The target is the putative pre-16S rRNA nuclease from the Pseudomonas syringae group.

Target sequence: MAALRLLLGIDYGTKQIGVAVGQAITGQARELCTLKAQNGVPDWDKVQALINEWKPDAIVVGLPLNMDGTPSEMSARAEKFSRKLNGRFGVTVYTHDERLTTFEAKGERMARGGQKGSYRDNPVDAIAAALLLQGWLDEHPELLNV

Starting binder sequence: MIEIVRDRIEHTKERIRKTEGYIRMAKAMPDSQSPDMREFIRLFRKRRRRKRELVRYLRRVLRRLQ

Predicted starting complex, target first:
Amino acid sequence: MAALRLLLGIDYGTKQIGVAVGQAITGQARELCTLKAQNGVPDWDKVQALINEWKPDAIVVGLPLNMDGTPSEMSARAEKFSRKLNGRFGVTVYTHDERLTTFEAKGERMARGGQKGSYRDNPVDAIAAALLLQGWLDEHPELLNV
Amino acid sequence: MIEIVRDRIEHTKERIRKTEGYIRMAKAMPDSQSPDMREFIRLFRKRRRRKRELVRYLRRVLRRLQ
């Protein structure tokens, strides 16, 4: 029922949380920012500010499963974080299997030449968030209104 | 709308090429036979298949718009 027009993507980590934004109509995601975290807890006021600014219809959180597809410690933390997002902000949260996201993010950074700006402005976590959101959008082509 | 769909097709084709590069790199690694590397290759091939399916879908959408 809900029209999904704008989404945020999250690469959850205990020290840093990568954030991306994507639009259903274009099917494209881009890096947005990185949030600092302590033991997996971000500054929730900053999370609220992102939600207020972008007004996402949903959030996609990556699940860093073990390579064999079983839950890892980090994927369990990511699922808990997803429940916290839904509980605190009332925003629908999806999860997405992104076992390869860190590897792809490093490859993407290297493809950009590794110049300043890319690393300092868009660290690996924000790149990973964009890649996982892009993957989710690629698997939901039905969101294109045609 | 036509340009949006065309752009998405081109961007998806670029991501397919990147995935093909990752597969080639993984297969060339000294540990390419390890269980983890075999799973990496399998997952990249799955992602490539999904993106190829997306391109086919978007081409059908584009034909309907024209």

All structures and effects on binding described here come from computation, and none has been measured.

The first mutant changes R to Q at position 47, in the binder's second helix, and the predicted effect is neutral. R47 lies against target L100 and forms a salt bridge with target E104. Glutamine keeps the L100 contact but has no charge for the bridge, and binder R15 also loses its hydrogen bond to target Q28. Neither polar contact appears essential, and the starting sequence remains the working design.

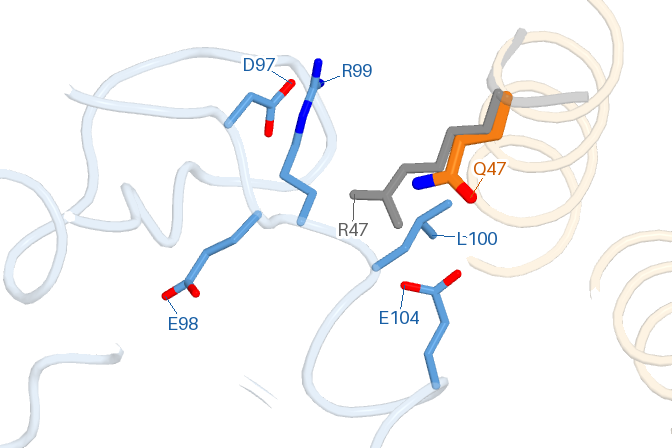
R to Q at binder position 47 near target L100 and E104, with the old side chain in gray, the new one in orange and target residues in blue. The close-ups each come from a single predicted structure, whose polar contacts are dashed; the description keeps to bonds found in a majority of the models.

Changing H to F at position 11, in the first helix, also has a neutral predicted effect. The histidine rests on target Q28, and the larger, nonpolar ring reaches both Q28 and Q134. The hydrogen bond from binder R15 to Q28 is again lost. Extra contact with these polar side chains brings no net benefit, so H11 stays.

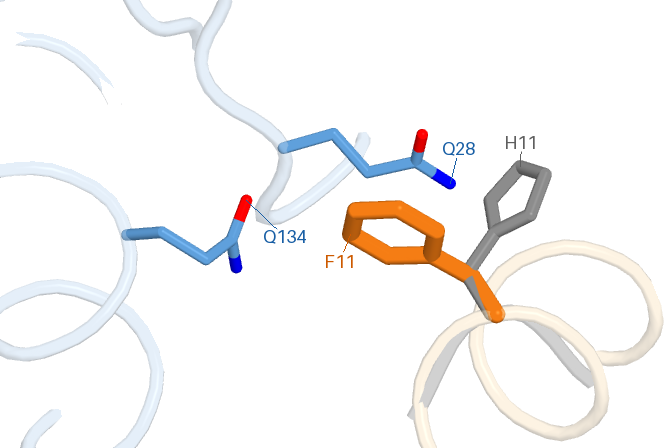
H to F at binder position 11, shown with target Q28 and Q134.

For Y to F at position 22, in the first helix, the prediction is essentially unchanged. Y22 touches target F103, E104 and G107 and donates a hydrogen bond to the E104 backbone. Without the hydroxyl, that bond and the G107 contact disappear, while the ring still meets F103 and E104. The hydroxyl seems dispensable, but the change is not adopted.

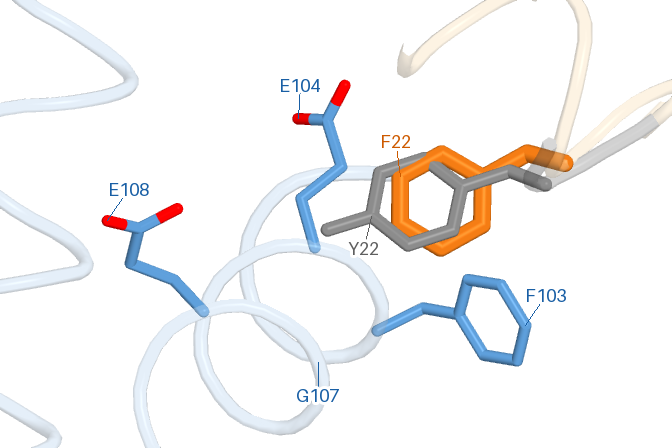
Y to F at binder position 22, with target F103, E104, G107 and E108.

The next mutant has L to A at position 43, in the second helix, and its predicted effect is negative. Leucine spans target R99 and L100, whereas alanine reaches only L100. A new contact between binder K18 and target E108 does not compensate. The likely cause is the loss of nonpolar bulk against this part of the target, and the working design keeps L43.

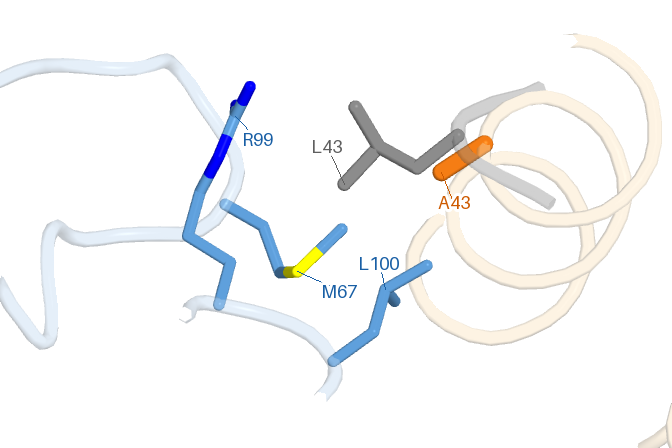
L to A at binder position 43, beside target M67, R99 and L100.

With R to Y at position 8, in the first helix, the predicted effect is negligible. The arginine lies over target G27 and hydrogen bonds to the backbone of L137. Tyrosine still covers G27, adds a contact with L144 and bonds to D138 instead. One set of interactions apparently substitutes for the other, and R8 is retained.

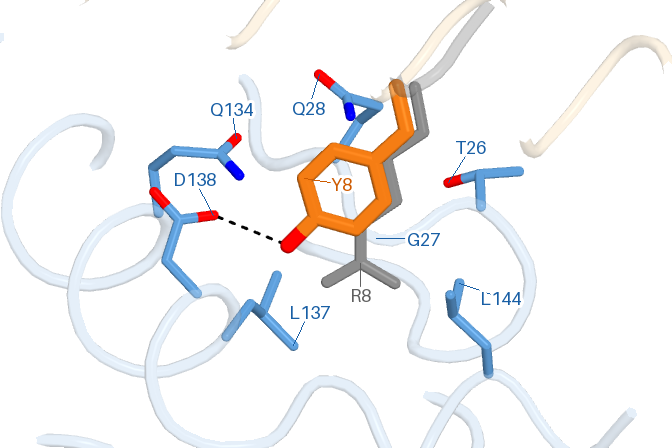
R to Y at binder position 8, among target G27, L137, D138 and L144.

A change of V to I at position 61, late in the second helix, is predicted to be neutral. Valine only grazes target L144, while isoleucine, one carbon larger, settles against target V146. The nonpolar pairing is chemically reasonable, but it involves the last residue of the target chain and may be too peripheral to matter. V61 stays.

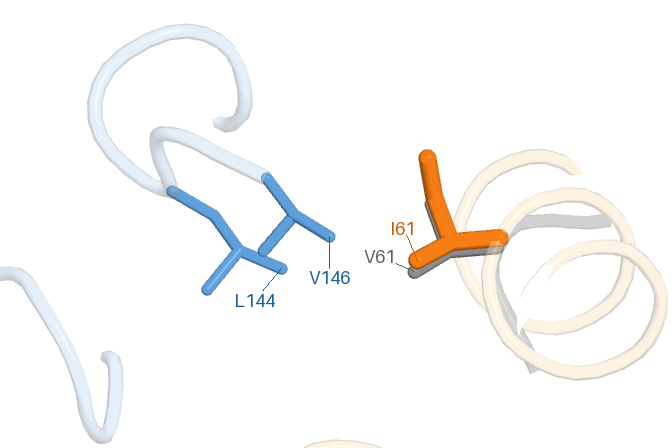
V to I at binder position 61, near target L144 and V146.

R to K at position 47 makes no appreciable difference to predicted binding. Lysine preserves the positive charge and the contact with target L100, yet it does not reproduce the salt bridge with E104. The bond from binder R15 to target Q28 drops out as well. The result matches that for glutamine, and the working design is unchanged.

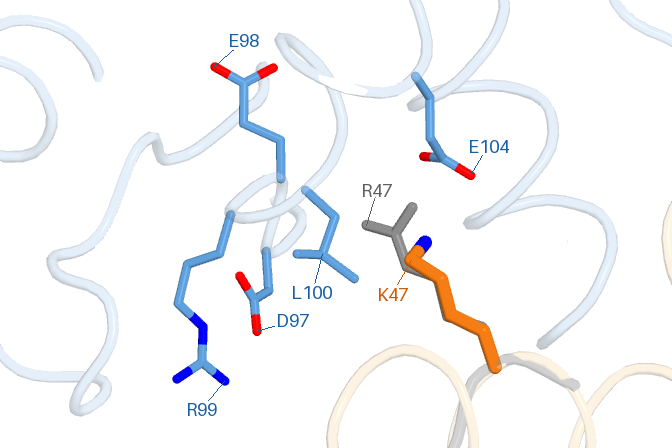
R to K at binder position 47, with target L100 and E104.

The predicted effect of L to V at position 65, next to the binder's C terminus, is neutral. Leucine makes marginal contact with target V146, and the shorter valine has no persistent partner. Binder M1 also loses its contact with target I25. This edge of the interface seems to contribute little, and the change is set aside.

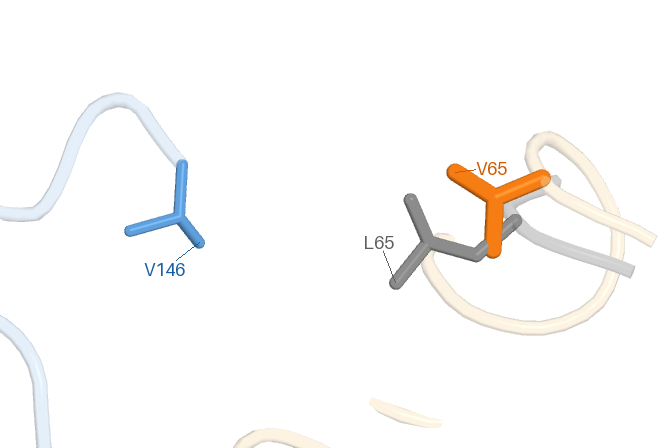
L to V at binder position 65, shown with target V146.

Changing R to N at position 8 likewise has a neutral predicted effect. Arginine's contacts with target G27 and the L137 backbone give way to hydrogen bonds with the T26 backbone and Q28. Three quite different side chains each find partners here and fare alike, which suggests a permissive site. The working design keeps the arginine.

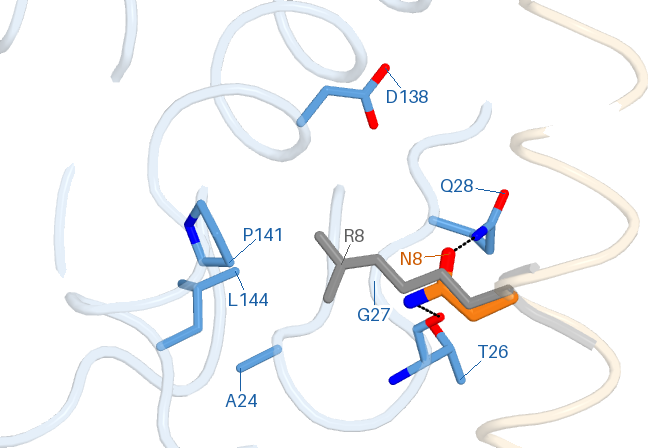
R to N at binder position 8, beside target T26, G27 and Q28.

The mutant with F to R at position 40, in the second helix, shows a positive predicted effect. Phenylalanine sits against target M67 and L100. Arginine lies along L100 and F103, and binder D36 now touches M67. The long arginine side chain can cover nonpolar surface while leaving its charged tip exposed to water, and it may interact favorably with the F103 ring. Either that or the added D36 contact could underlie the gain. The change is carried into the working design.

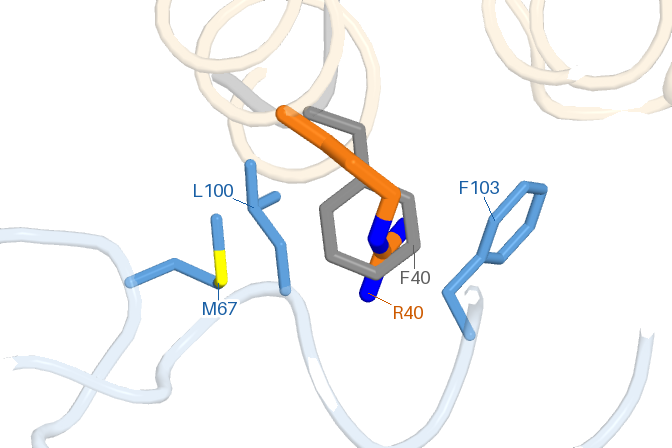
F to R at binder position 40, with target M67, L100 and F103.

On this new background, E to M at position 39, also in the second helix, is neutral in the prediction. Both side chains contact target M67. Methionine might be expected to suit another methionine, but it finds no additional partner, and E39 is kept.

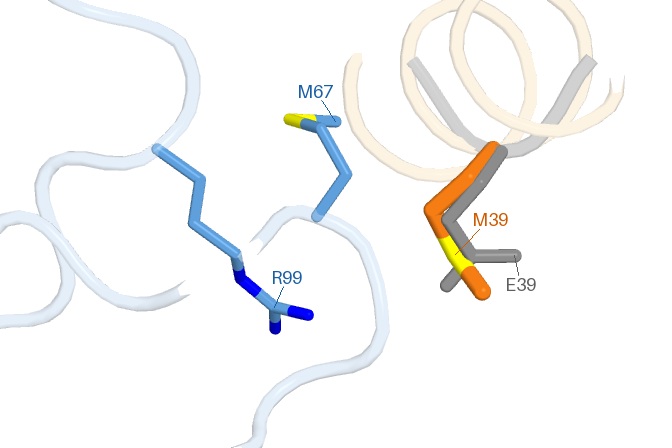
E to M at binder position 39, near target M67 and R99.

When Y changes to K at position 57, in the second helix, the predicted effect is again neutral. The tyrosine ring rests on target P141, which lysine only brushes. Elsewhere, binder R47 gains a salt bridge with target E139, and binder R8 loses its bond to the L137 backbone. These shifts may offset one another, or the ring may simply add little. Y57 remains.

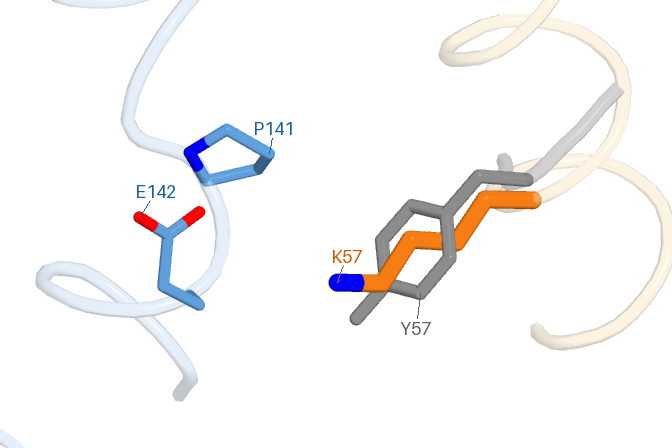
Y to K at binder position 57, shown with target P141 and E142.

A further mutant, R to N at position 47, has no notable predicted effect. In the current working design, R47 contacts target L100 and hydrogen bonds to the backbone of D97. The short asparagine loses that bond and hardly reaches L100, and the bond from binder R15 to target Q28 is lost too. Neither length nor charge seems necessary at position 47, although the arginine stays.

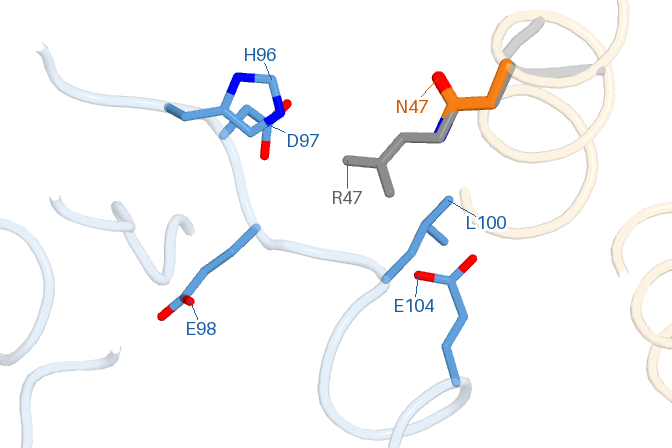
R to N at binder position 47, beside target D97, L100 and E104.

For K to Y at position 18, in the first helix, the predicted effect is negative. K18 lies against target E108 and forms a salt bridge with it. Tyrosine makes no lasting contact with the target, and binder Y22 loses the hydrogen bond it makes to E108 in the working design. Both polar links to this glutamate are thus removed, which probably explains the decline. The lysine is retained.

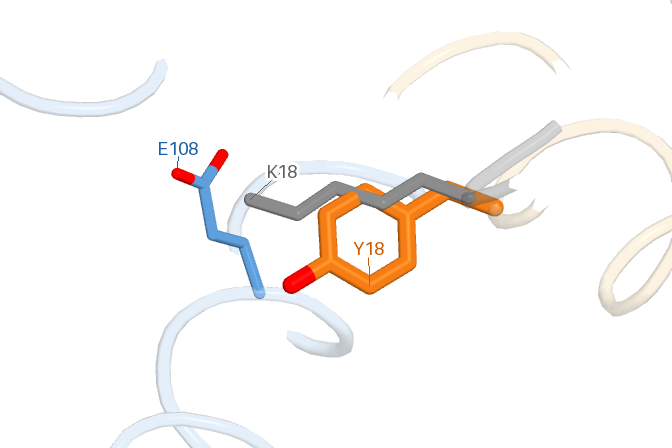
K to Y at binder position 18, with target E108.

D to A at position 36, in the second helix, gives a neutral prediction. Alanine touches target M67 just as aspartate does, so the contact evidently does not need the carboxylate. The change is not carried forward.

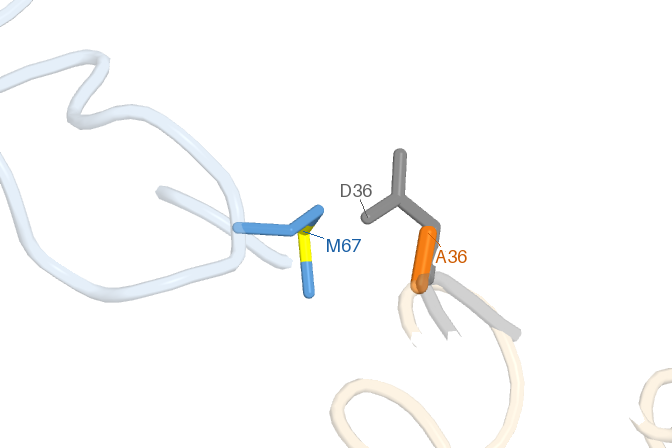
D to A at binder position 36, near target M67.

The change of Y to N at position 22 has a neutral predicted effect. In the working design, the tyrosine lies against target E104 and hydrogen bonds to both its backbone and E108. Asparagine gives up all of this and contacts F103 instead. The contacts do not explain why so much can be lost without penalty, but the ring, like the hydroxyl, appears optional. Y22 stays.

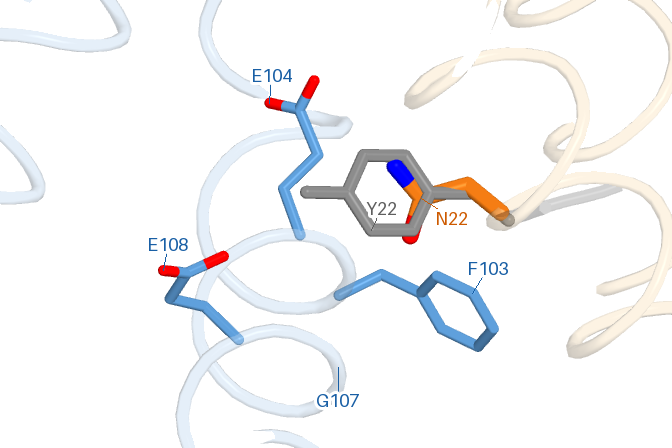
Y to N at binder position 22, among target F103, E104, G107 and E108.

With K to N at position 51, in the second helix, the predicted effect is positive. Lysine and asparagine both make only glancing contact with target D138, and the one other difference is that binder R47 loses its bond to the backbone of target D97. The contacts therefore do not account for the gain. Removing a charge from a helix crowded with lysine and arginine might ease repulsion within the binder, but this is conjecture. N51 joins R40 in the working design.

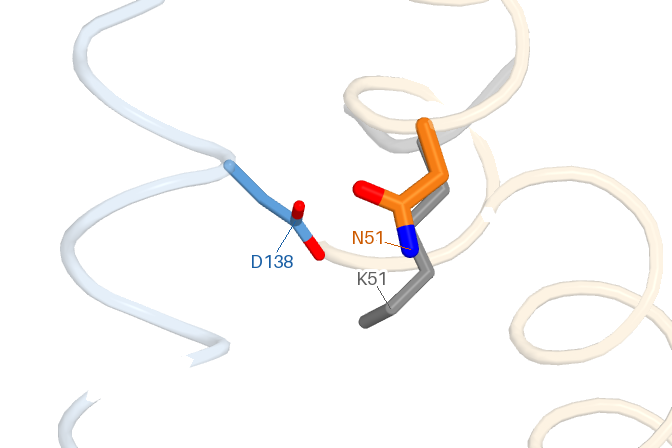
K to N at binder position 51, shown with target D138.

E to Q at position 39 is predicted to be neutral. In this working design, E39 touches target M67 and forms a salt bridge with target R99. Glutamine has a similar shape and keeps the M67 contact, but cannot form the bridge. As with methionine, removing the charge has no evident cost, and the glutamate is left in place.

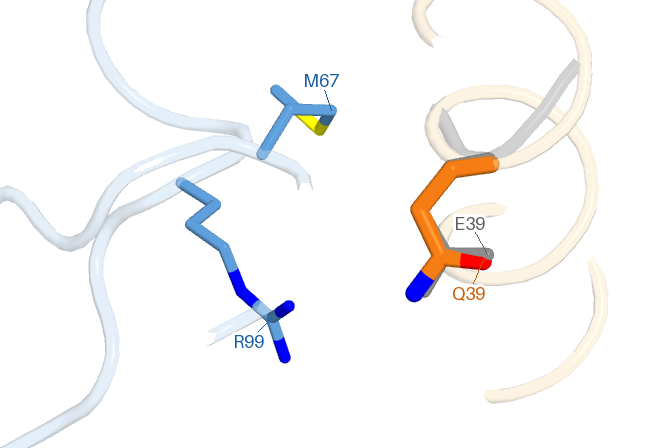
E to Q at binder position 39, beside target M67 and R99.

Changing R to V at position 15, in the first helix, has a negative predicted effect. R15 hydrogen bonds to target Q28, lies against Q134 and forms a salt bridge with D138. The short, uncharged valine only skims D138, and a new contact between binder H11 and Q134 does not make up the difference. Several neutral mutants also lose the Q28 bond, so the D138 bridge and the reach to Q134 are the likelier causes, perhaps along with valine's poorer fit in a helix. R15 is kept.

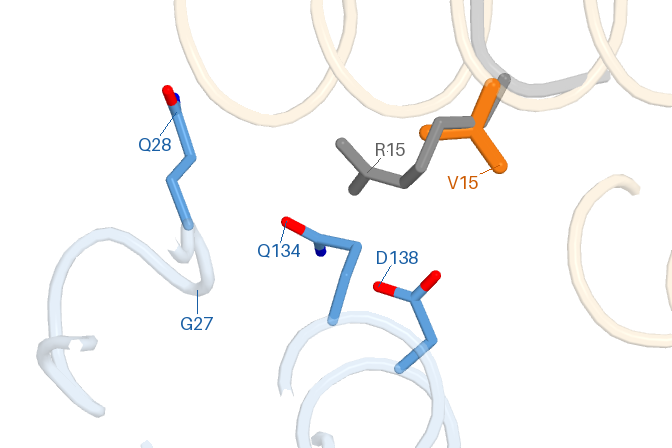
R to V at binder position 15, with target G27, Q28, Q134 and D138.

The best design overall carries two changes, F to R at position 40 and K to N at position 51. Its predicted binding is better than that of the starting design, and its interface is modelled with confidence.

Final binder sequence: MIEIVRDRIEHTKERIRKTEGYIRMAKAMPDSQSPDMRERIRLFRKRRRRNRELVRYLRRVLRRLQ

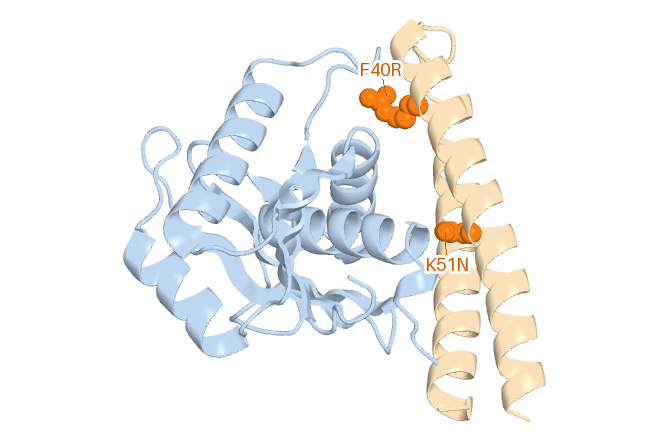
The whole final complex, with the target in pale blue, the binder in pale orange and the side chains that differ from the start as orange spheres.

The predictions favor a binder that covers the nonpolar surface of target M67, L100 and F103 while pairing positive charges with target D138 and E108. Binder position 43 does better with the bulk of leucine, which spans target R99 and L100, than with alanine. Position 40 favors arginine over phenylalanine, and in the final model it touches all three nonpolar residues. Binder F44 also lies on this surface, with M25, A26 and M37 around target F103, but these positions are untested. On the first helix, long, positively charged side chains are favored at position 15, facing target Q134 and D138, and at position 18, facing E108. Asparagine is preferred to lysine at position 51, for reasons the contacts leave open.

Binder positions 8, 11, 22, 36, 39, 47, 57, 61 and 65 tolerate the changes tried, so a hydrogen bond or salt bridge in a model is not necessarily an important one, and added contact at the edge brings no predicted gain. The changes to avoid, according to the predictions, are those that shrink L43 or replace R15 or K18 with an uncharged side chain that fails to engage its acidic partner on the target.